Researcher: The target is 4a-hydroxytetrahydrobiopterin dehydratase from Hydrogenothermaceae: MENKTALTREEVLKALEDLEGWQLEFKCITRRFYIEDWAKITAFLKEVANAIEKTNHHPDIIFHTATKTITISTTTHSHGGITQADIDLAKALNQSLEKILG

The starting binder is a nanobody, numbered sequentially along its chain: EVQLVESGGGLVKPGGSLRLSCAASGFTFSDYAMAWFRQAPGKEREFVSAILTMGFTHYADSVKGRFTISRDNAKNSLYLQMNSLRAEDTAVYYCAARGAYSDSDDFDYWGQGTLVTVSS

Modelled complex:
Amino acid sequence: MENKTALTREEVLKALEDLEGWQLEFKCITRRFYIEDWAKITAFLKEVANAIEKTNHHPDIIFHTATKTITISTTTHSHGGITQADIDLAKALNQSLEKILG
Amino acid sequence: EVQLVESGGGLVKPGGSLRLSCAASGFTFSDYAMAWFRQAPGKEREFVSAILTMGFTHYADSVKGRFTISRDNAKNSLYLQMNSLRAEDTAVYYCAARGAYSDSDDFDYWGQGTLVTVSS
């Protein structure tokens, strides 16, 4: 797919070196977030919603209450792969988690 | 040795349903992204659907809303539920596996295929 800003596989893997917990699978980067405290789970979910609103970038999200995990997967569908927008979202979510666990 | 064995293909009338299965062996199934591809006579093999190790699913536009991919890691099995079948769905359907941390965008393992024919 022609990709105005799509990153190569090598560029993605390089970016992931600085992104704790994020892994490349297929055409997506994905992280599973485990959060023990329910108040912190809800705070993190609010930060995810805020990030989506601010960036207008829409990841797929799976939340399992029994395991207290939020799994987030992001790609740029219009560009057929991973762009800097996906990397930036991953960075923002990691930063939000750090503040919440803090 | 790695094996992917598809089953469930057959002849079905338009509007009908079929469920494809793929039995996998020879690798740690839960560490692999799994996919279905199909190839109609005279056409290139095309992507149908994928299910990733963490459960996220992907579908070709032509099958969204009609096909559902699923996996059962305990049974080392991949499934494709095909509803509202159309003549253009006629193809050999292939099961494919790709390691989650593979160095390549290509799928590592492929089955032999199962024929689905949608015809009056």

How does it sit?

Modeller: Binder residues F47, A50, L52, H58 and F107 gather around F26, on a target loop. In CDR2, T53 hydrogen-bonds to target E25, while M54 and F56 lie against the target's strands. CDR3 reaches target Q23 and R9. All structures and outcomes here are computed predictions, unverified by measurement.

Researcher: Is Y101H better, worse or the same for binding?

Modeller: Predicted to be about the same, so the start remains the running best. The CDR3 tyrosine hydrogen-bonds to target Q23, whereas histidine finds no lasting partner, suggesting that bond is dispensable here.

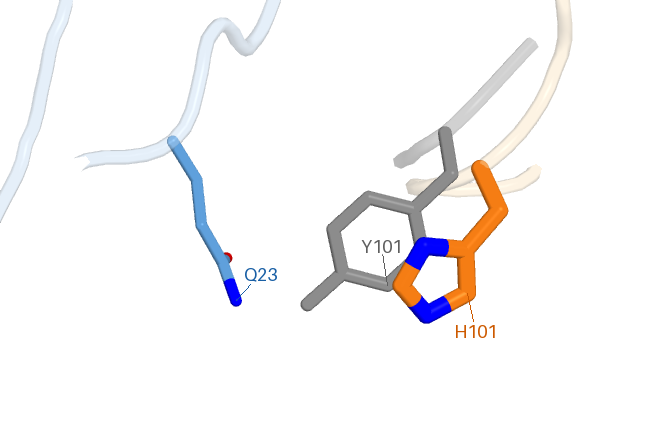
Y101H beside target Q23, with the old side chain gray, the new one orange and target residues blue. In every panel, a dashed line is a polar contact in that particular model; a bond that most other predictions lack is treated as absent in the text.

Researcher: Does R98Q+A100R tend to improve or spoil binding?

Modeller: It is predicted to improve it, and becomes the running best. In CDR3, Q98 removes a positive charge near target R9 and hydrogen-bonds to the target's F26 backbone, while R100 bonds to target Q23. Less repulsion and the new bonds may both help.

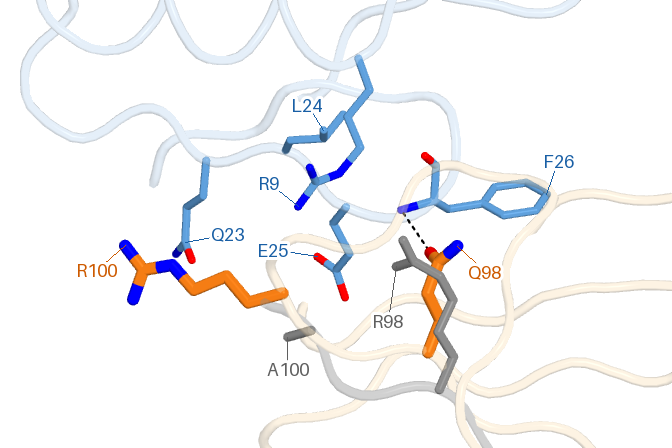
R98Q+A100R with target R9, Q23, E25 and F26.

Researcher: Categorise M54K+R100A: affinity-enhancing, affinity-reducing or affinity-neutral.

Modeller: Affinity-neutral in the prediction, and not kept. Lysine rests against target T30 and T71 as methionine does, while alanine gives up the bond to target Q23, with no evident net cost.

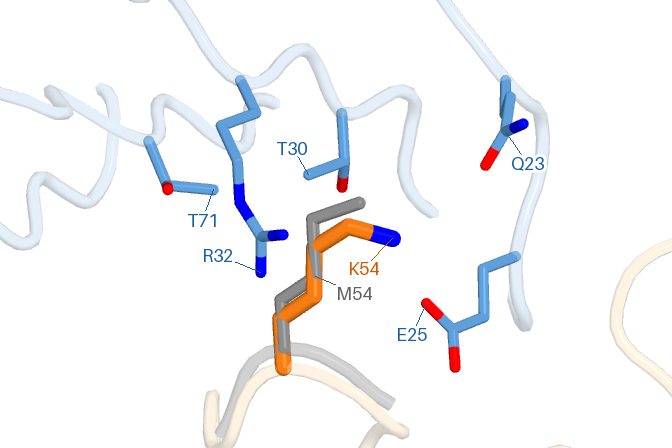
M54K near target T30 and T71.

Researcher: Would the binder bind better or worse after F56Y+S102Y?

Modeller: Far worse, as modelled. Binder F56 lies across target strand residues including I61, I62 and T71, while S102 only grazes target R9. A hydroxyl may be costly to bury in that strand patch, but the variant cannot be placed reliably, and either mutation could be responsible.

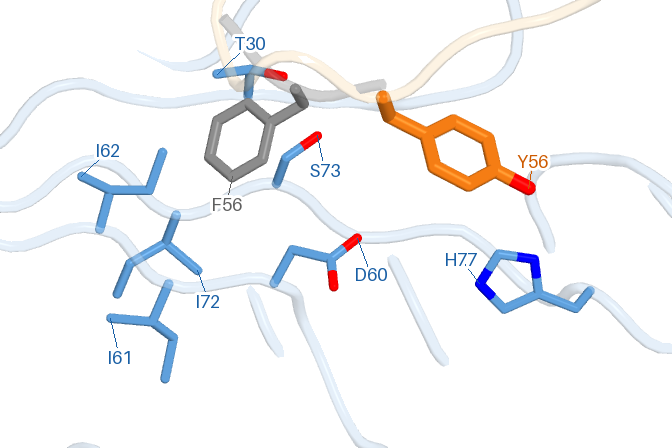
F56Y with target D60, I61, I62 and S73.

Researcher: Is A33V+M54P+Y101H+D103G expected to keep, gain or lose binding?

Modeller: It is expected to gain, and all four carry forward. V33 in CDR1 stays against target E25, P54 keeps target T71 but leaves T30, and H101 and G103 make only glancing contact. Binder S104 gains a backbone-to-backbone hydrogen bond with target F26. Rigid proline and flexible glycine may reshape the loops, though no single mutation can be credited.

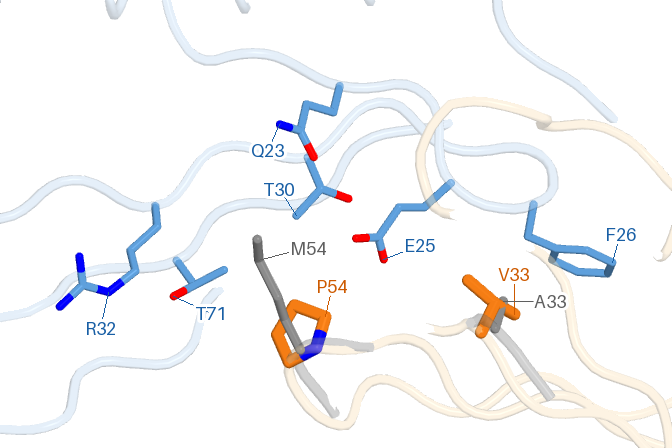
A33V+M54P with target E25, F26, T30 and T71.

Researcher: Could R100V cost the binder some grip?

Modeller: No, the predicted grip stays about as before, and arginine remains. Contact with target Q23 is exchanged for contact with target E25, apparently an even trade.

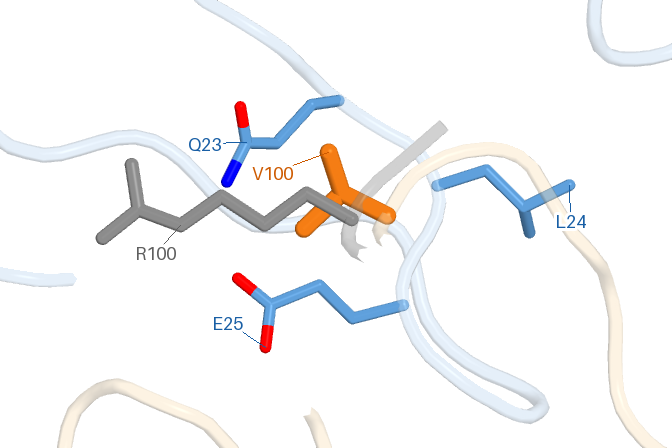
R100V beside target Q23, L24 and E25.

Researcher: Is S102G better, worse or the same as the running best?

Modeller: Computed to be about the same, so serine stays. Its backbone hydrogen bond to target R9 gives way to light contacts, suggesting that bond contributes little here.

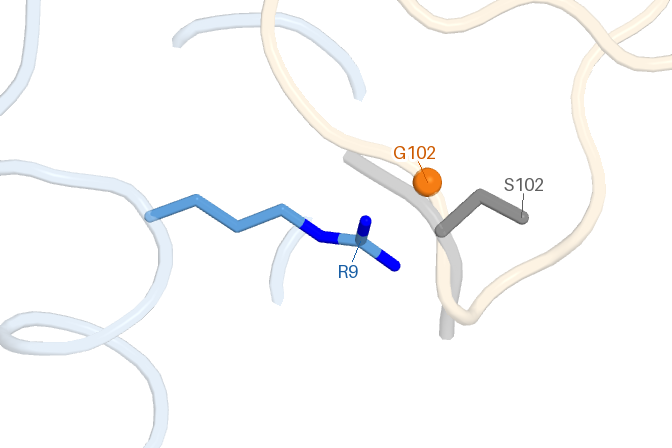
S102G beside target R9.

Researcher: Does L52N+G103L improve or spoil binding?

Modeller: It is predicted to spoil it badly. Binder L52 touches target E25, F26 and C28, but polar asparagine keeps only E25, and L103 makes little contact. Binder Q98 and S104 lose their bonds to the target's F26 backbone. These losses probably outweigh a new salt bridge from binder D105 to target R9.

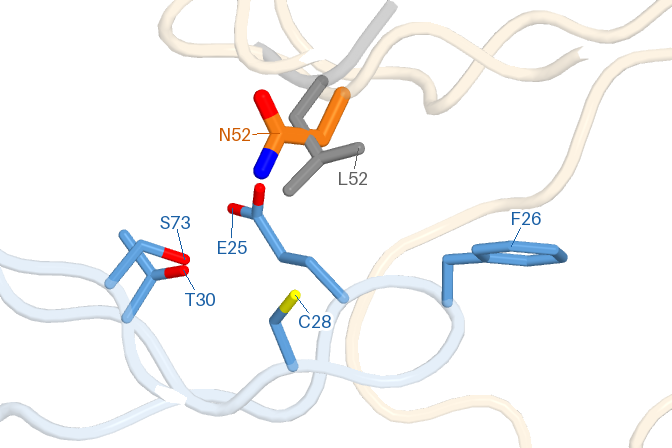
L52N with target E25, F26 and C28.

Researcher: How would you categorise A33V's replacement, V33R, combined as V33R+P54N+Q98V+S104Y?

Modeller: Strongly affinity-reducing, by prediction. The replaced residues touch target E25 and T71 and supply two bonds to the target's F26 backbone. Bulky arginine and tyrosine might crowd that loop, but no dependable bound structure emerges to show the cause.

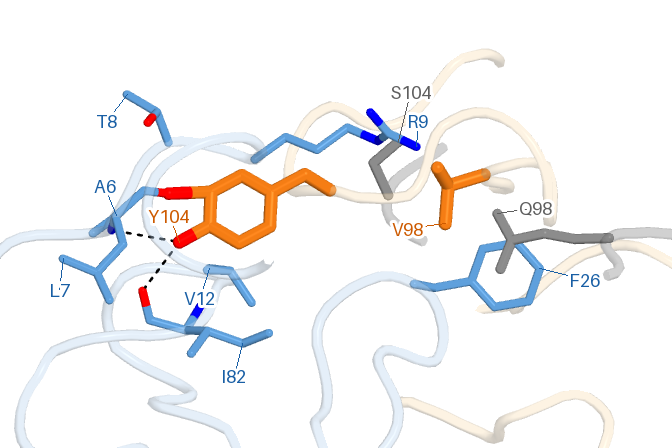
Q98V+S104Y with target R9 and F26.

Researcher: Would binding be better or worse after T53Y+Q98F+R100L+S104V?

Modeller: Far worse, the prediction says. Four polar residues facing target Q23, E25 and F26 become aromatic or hydrophobic, which may suit that polar edge poorly. The variant's placement is too uncertain to say more.

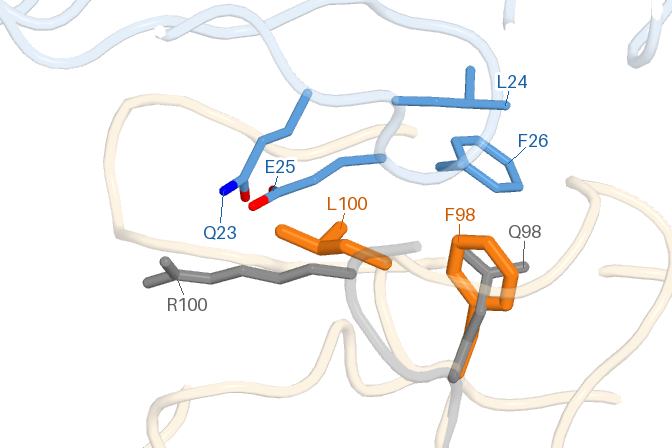
Q98F+R100L laid onto the earlier design's pose, beside target Q23, L24, E25 and F26.

Researcher: Should T53K keep, gain or lose binding?

Modeller: It is expected to lose binding. Lysine retains the backbone bond and packing with target E25 but drops the side-chain hydrogen bond, and forms no salt bridge despite the opposite charges. Its long, flexible chain may fit less well than compact, branched threonine.

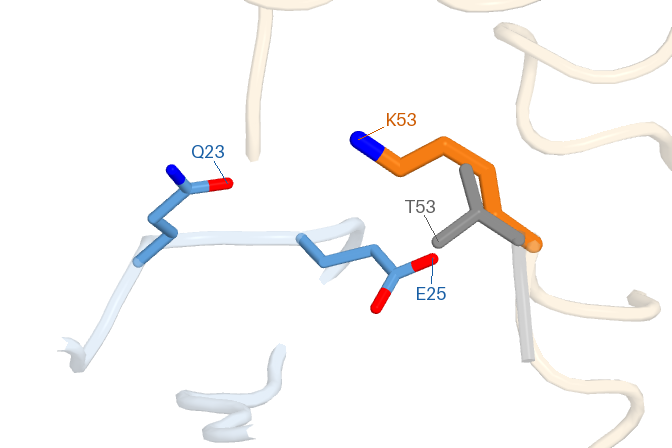
T53K beside target Q23 and E25.

Researcher: Could Q98Y+R100Y cost some grip?

Modeller: Yes, the modelled grip loosens. Y100 still touches target Q23, but Y98 leans on target F26 instead of bonding to its backbone. Binder L52, H58 and S104 lose their contacts with F26, so the added ring may disturb its seating.

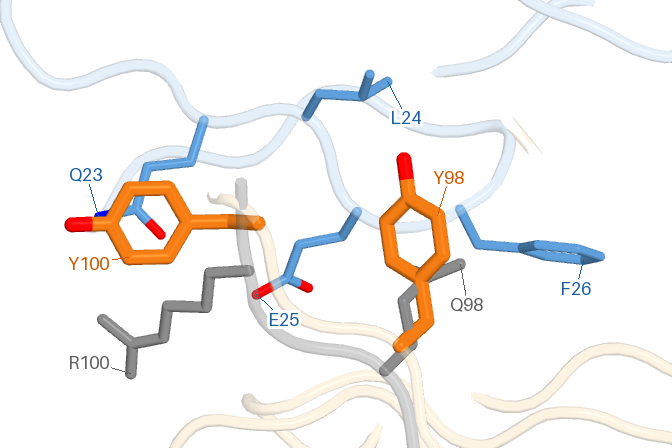
Q98Y+R100Y with target Q23, E25 and F26.

Researcher: Is G99E better, worse or the same?

Modeller: Predicted to be better, making it the running best. Neither residue at this CDR3 position steadily touches the target, so the effect is probably indirect, through loop shape. Binder V33 now meets target F26 and binder H101 bonds to target Q23, although binder Q98 and S104 release the F26 backbone.

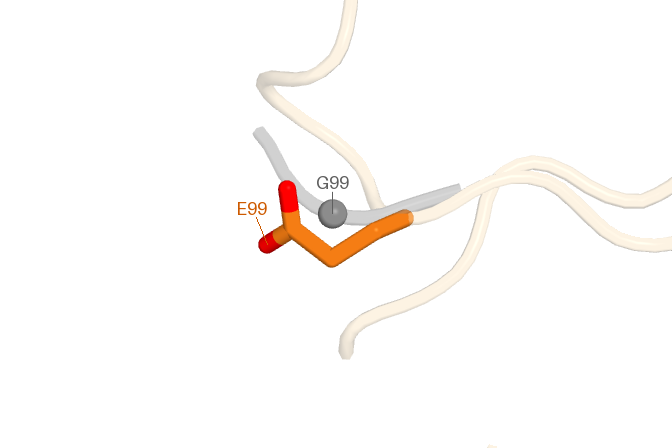
G99E, with no target residue close enough to draw.

Researcher: Does L52G+R100G+H101Y+G103D tend to improve or spoil binding?

Modeller: It spoils predicted binding severely. The glycines remove binder L52's packing around target F26 and the salt bridge that binder R100 now makes with target E25. Y101 touches target Q23 without bonding, and D103 hardly engages. The stripped side chains are plausible causes, but neither is isolated.

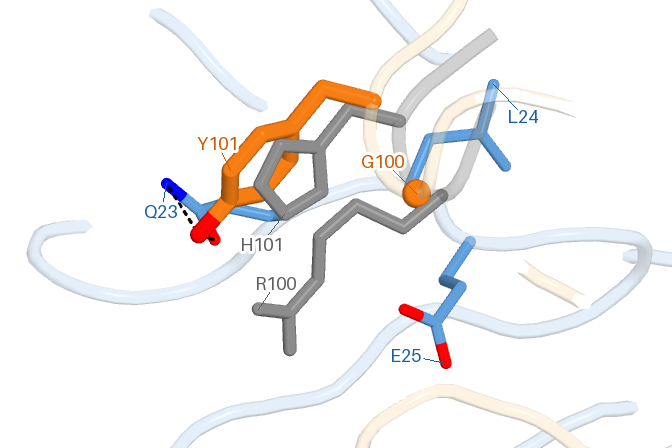
R100G+H101Y beside target Q23, L24 and E25.

Researcher: Categorise Q98F: enhancing, reducing or neutral for affinity.

Modeller: Strongly reducing, as computed. Both side chains merely brush target F26. Binder S102 loses its bond to target R9, while binder R100 gains one to target Q23. These small shifts do not explain so large a drop.

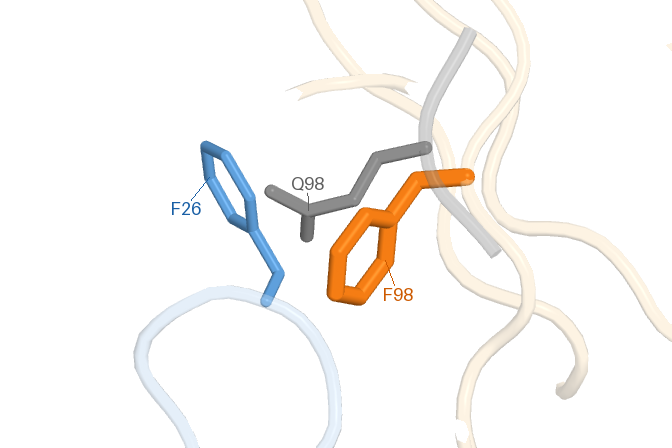
Q98F beside target F26.

Researcher: Would the binder bind better or worse after T53V?

Modeller: Better, in the prediction, and it carries forward. Valine keeps the backbone bond to target E25 without threonine's side-chain contacts. Binder P54 now also touches E25, and binder D105 forms a salt bridge with target K27. Given the lysine result, a compact, branched shape seems to matter more than the hydroxyl.

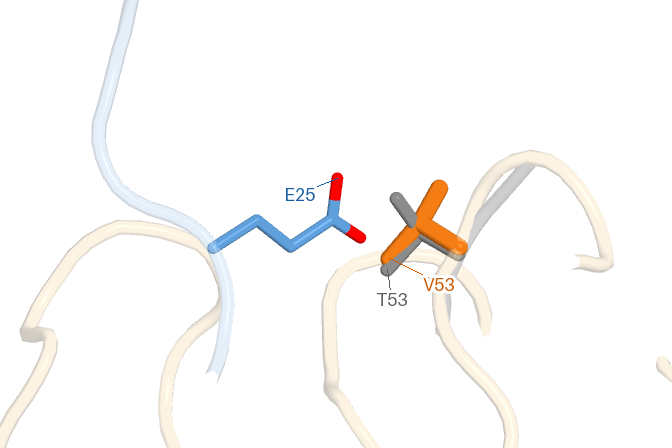
T53V beside target E25.

Researcher: Is P54E+H58Y+R100A+H101Y expected to keep, gain or lose binding?

Modeller: It is expected to lose a great deal. E54 puts a negative charge near target E25 just as A100 removes the salt bridge to it, and the bridge to target K27 also disappears. The tyrosines add hydrogen bonds to target D60, S73 and E25, but the poorer charge pairing may dominate.

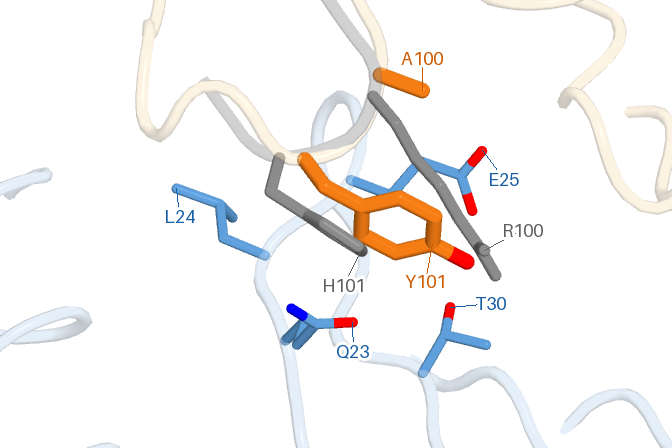
R100A+H101Y with target Q23, L24, E25 and T30.

Researcher: Which design is best overall?

Modeller: The one carrying A33V+T53V+M54P+R98Q+G99E+A100R+Y101H+D103G, predicted to bind far better than the start, with a confidently modelled interface: EVQLVESGGGLVKPGGSLRLSCAASGFTFSDYVMAWFRQAPGKEREFVSAILVPGFTHYADSVKGRFTISRDNAKNSLYLQMNSLRAEDTAVYYCAAQERHSGSDDFDYWGQGTLVTVSS

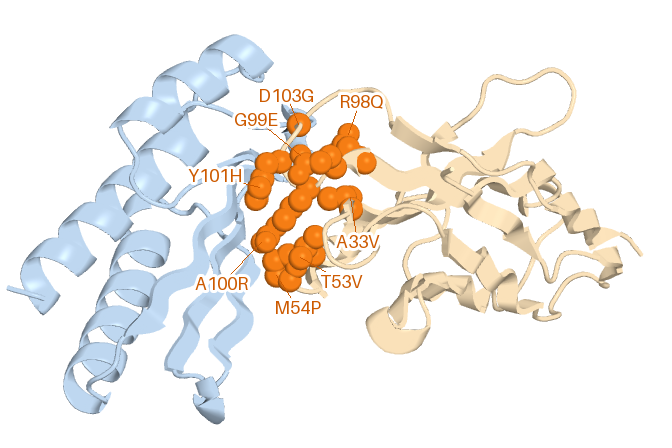
The final complex, with the target pale blue, the binder pale orange and side chains that differ from the start as orange spheres.

Researcher: What does this target want from a binder?

Modeller: The predictions favor a largely hydrophobic cradle for target F26, built from binder V33, F47, A50, L52, H58 and F107, with binder F56 covering the neighbouring strands. Around target E25, they favor compact binder residues V53 and P54. Binder R100 adds a salt bridge there, though it is replaceable in earlier designs. Binder H101, S102 and D105 offer polar partners to target Q23, R9 and K27 respectively, and glutamate at binder position 99 seems to help indirectly.

On the binder, they argue against an aromatic ring at 98 and lysine at 53. Less certainly, since these come with other mutations, they disfavor a tiny or polar residue at 52, tyrosine at 56 and a negative charge at 54.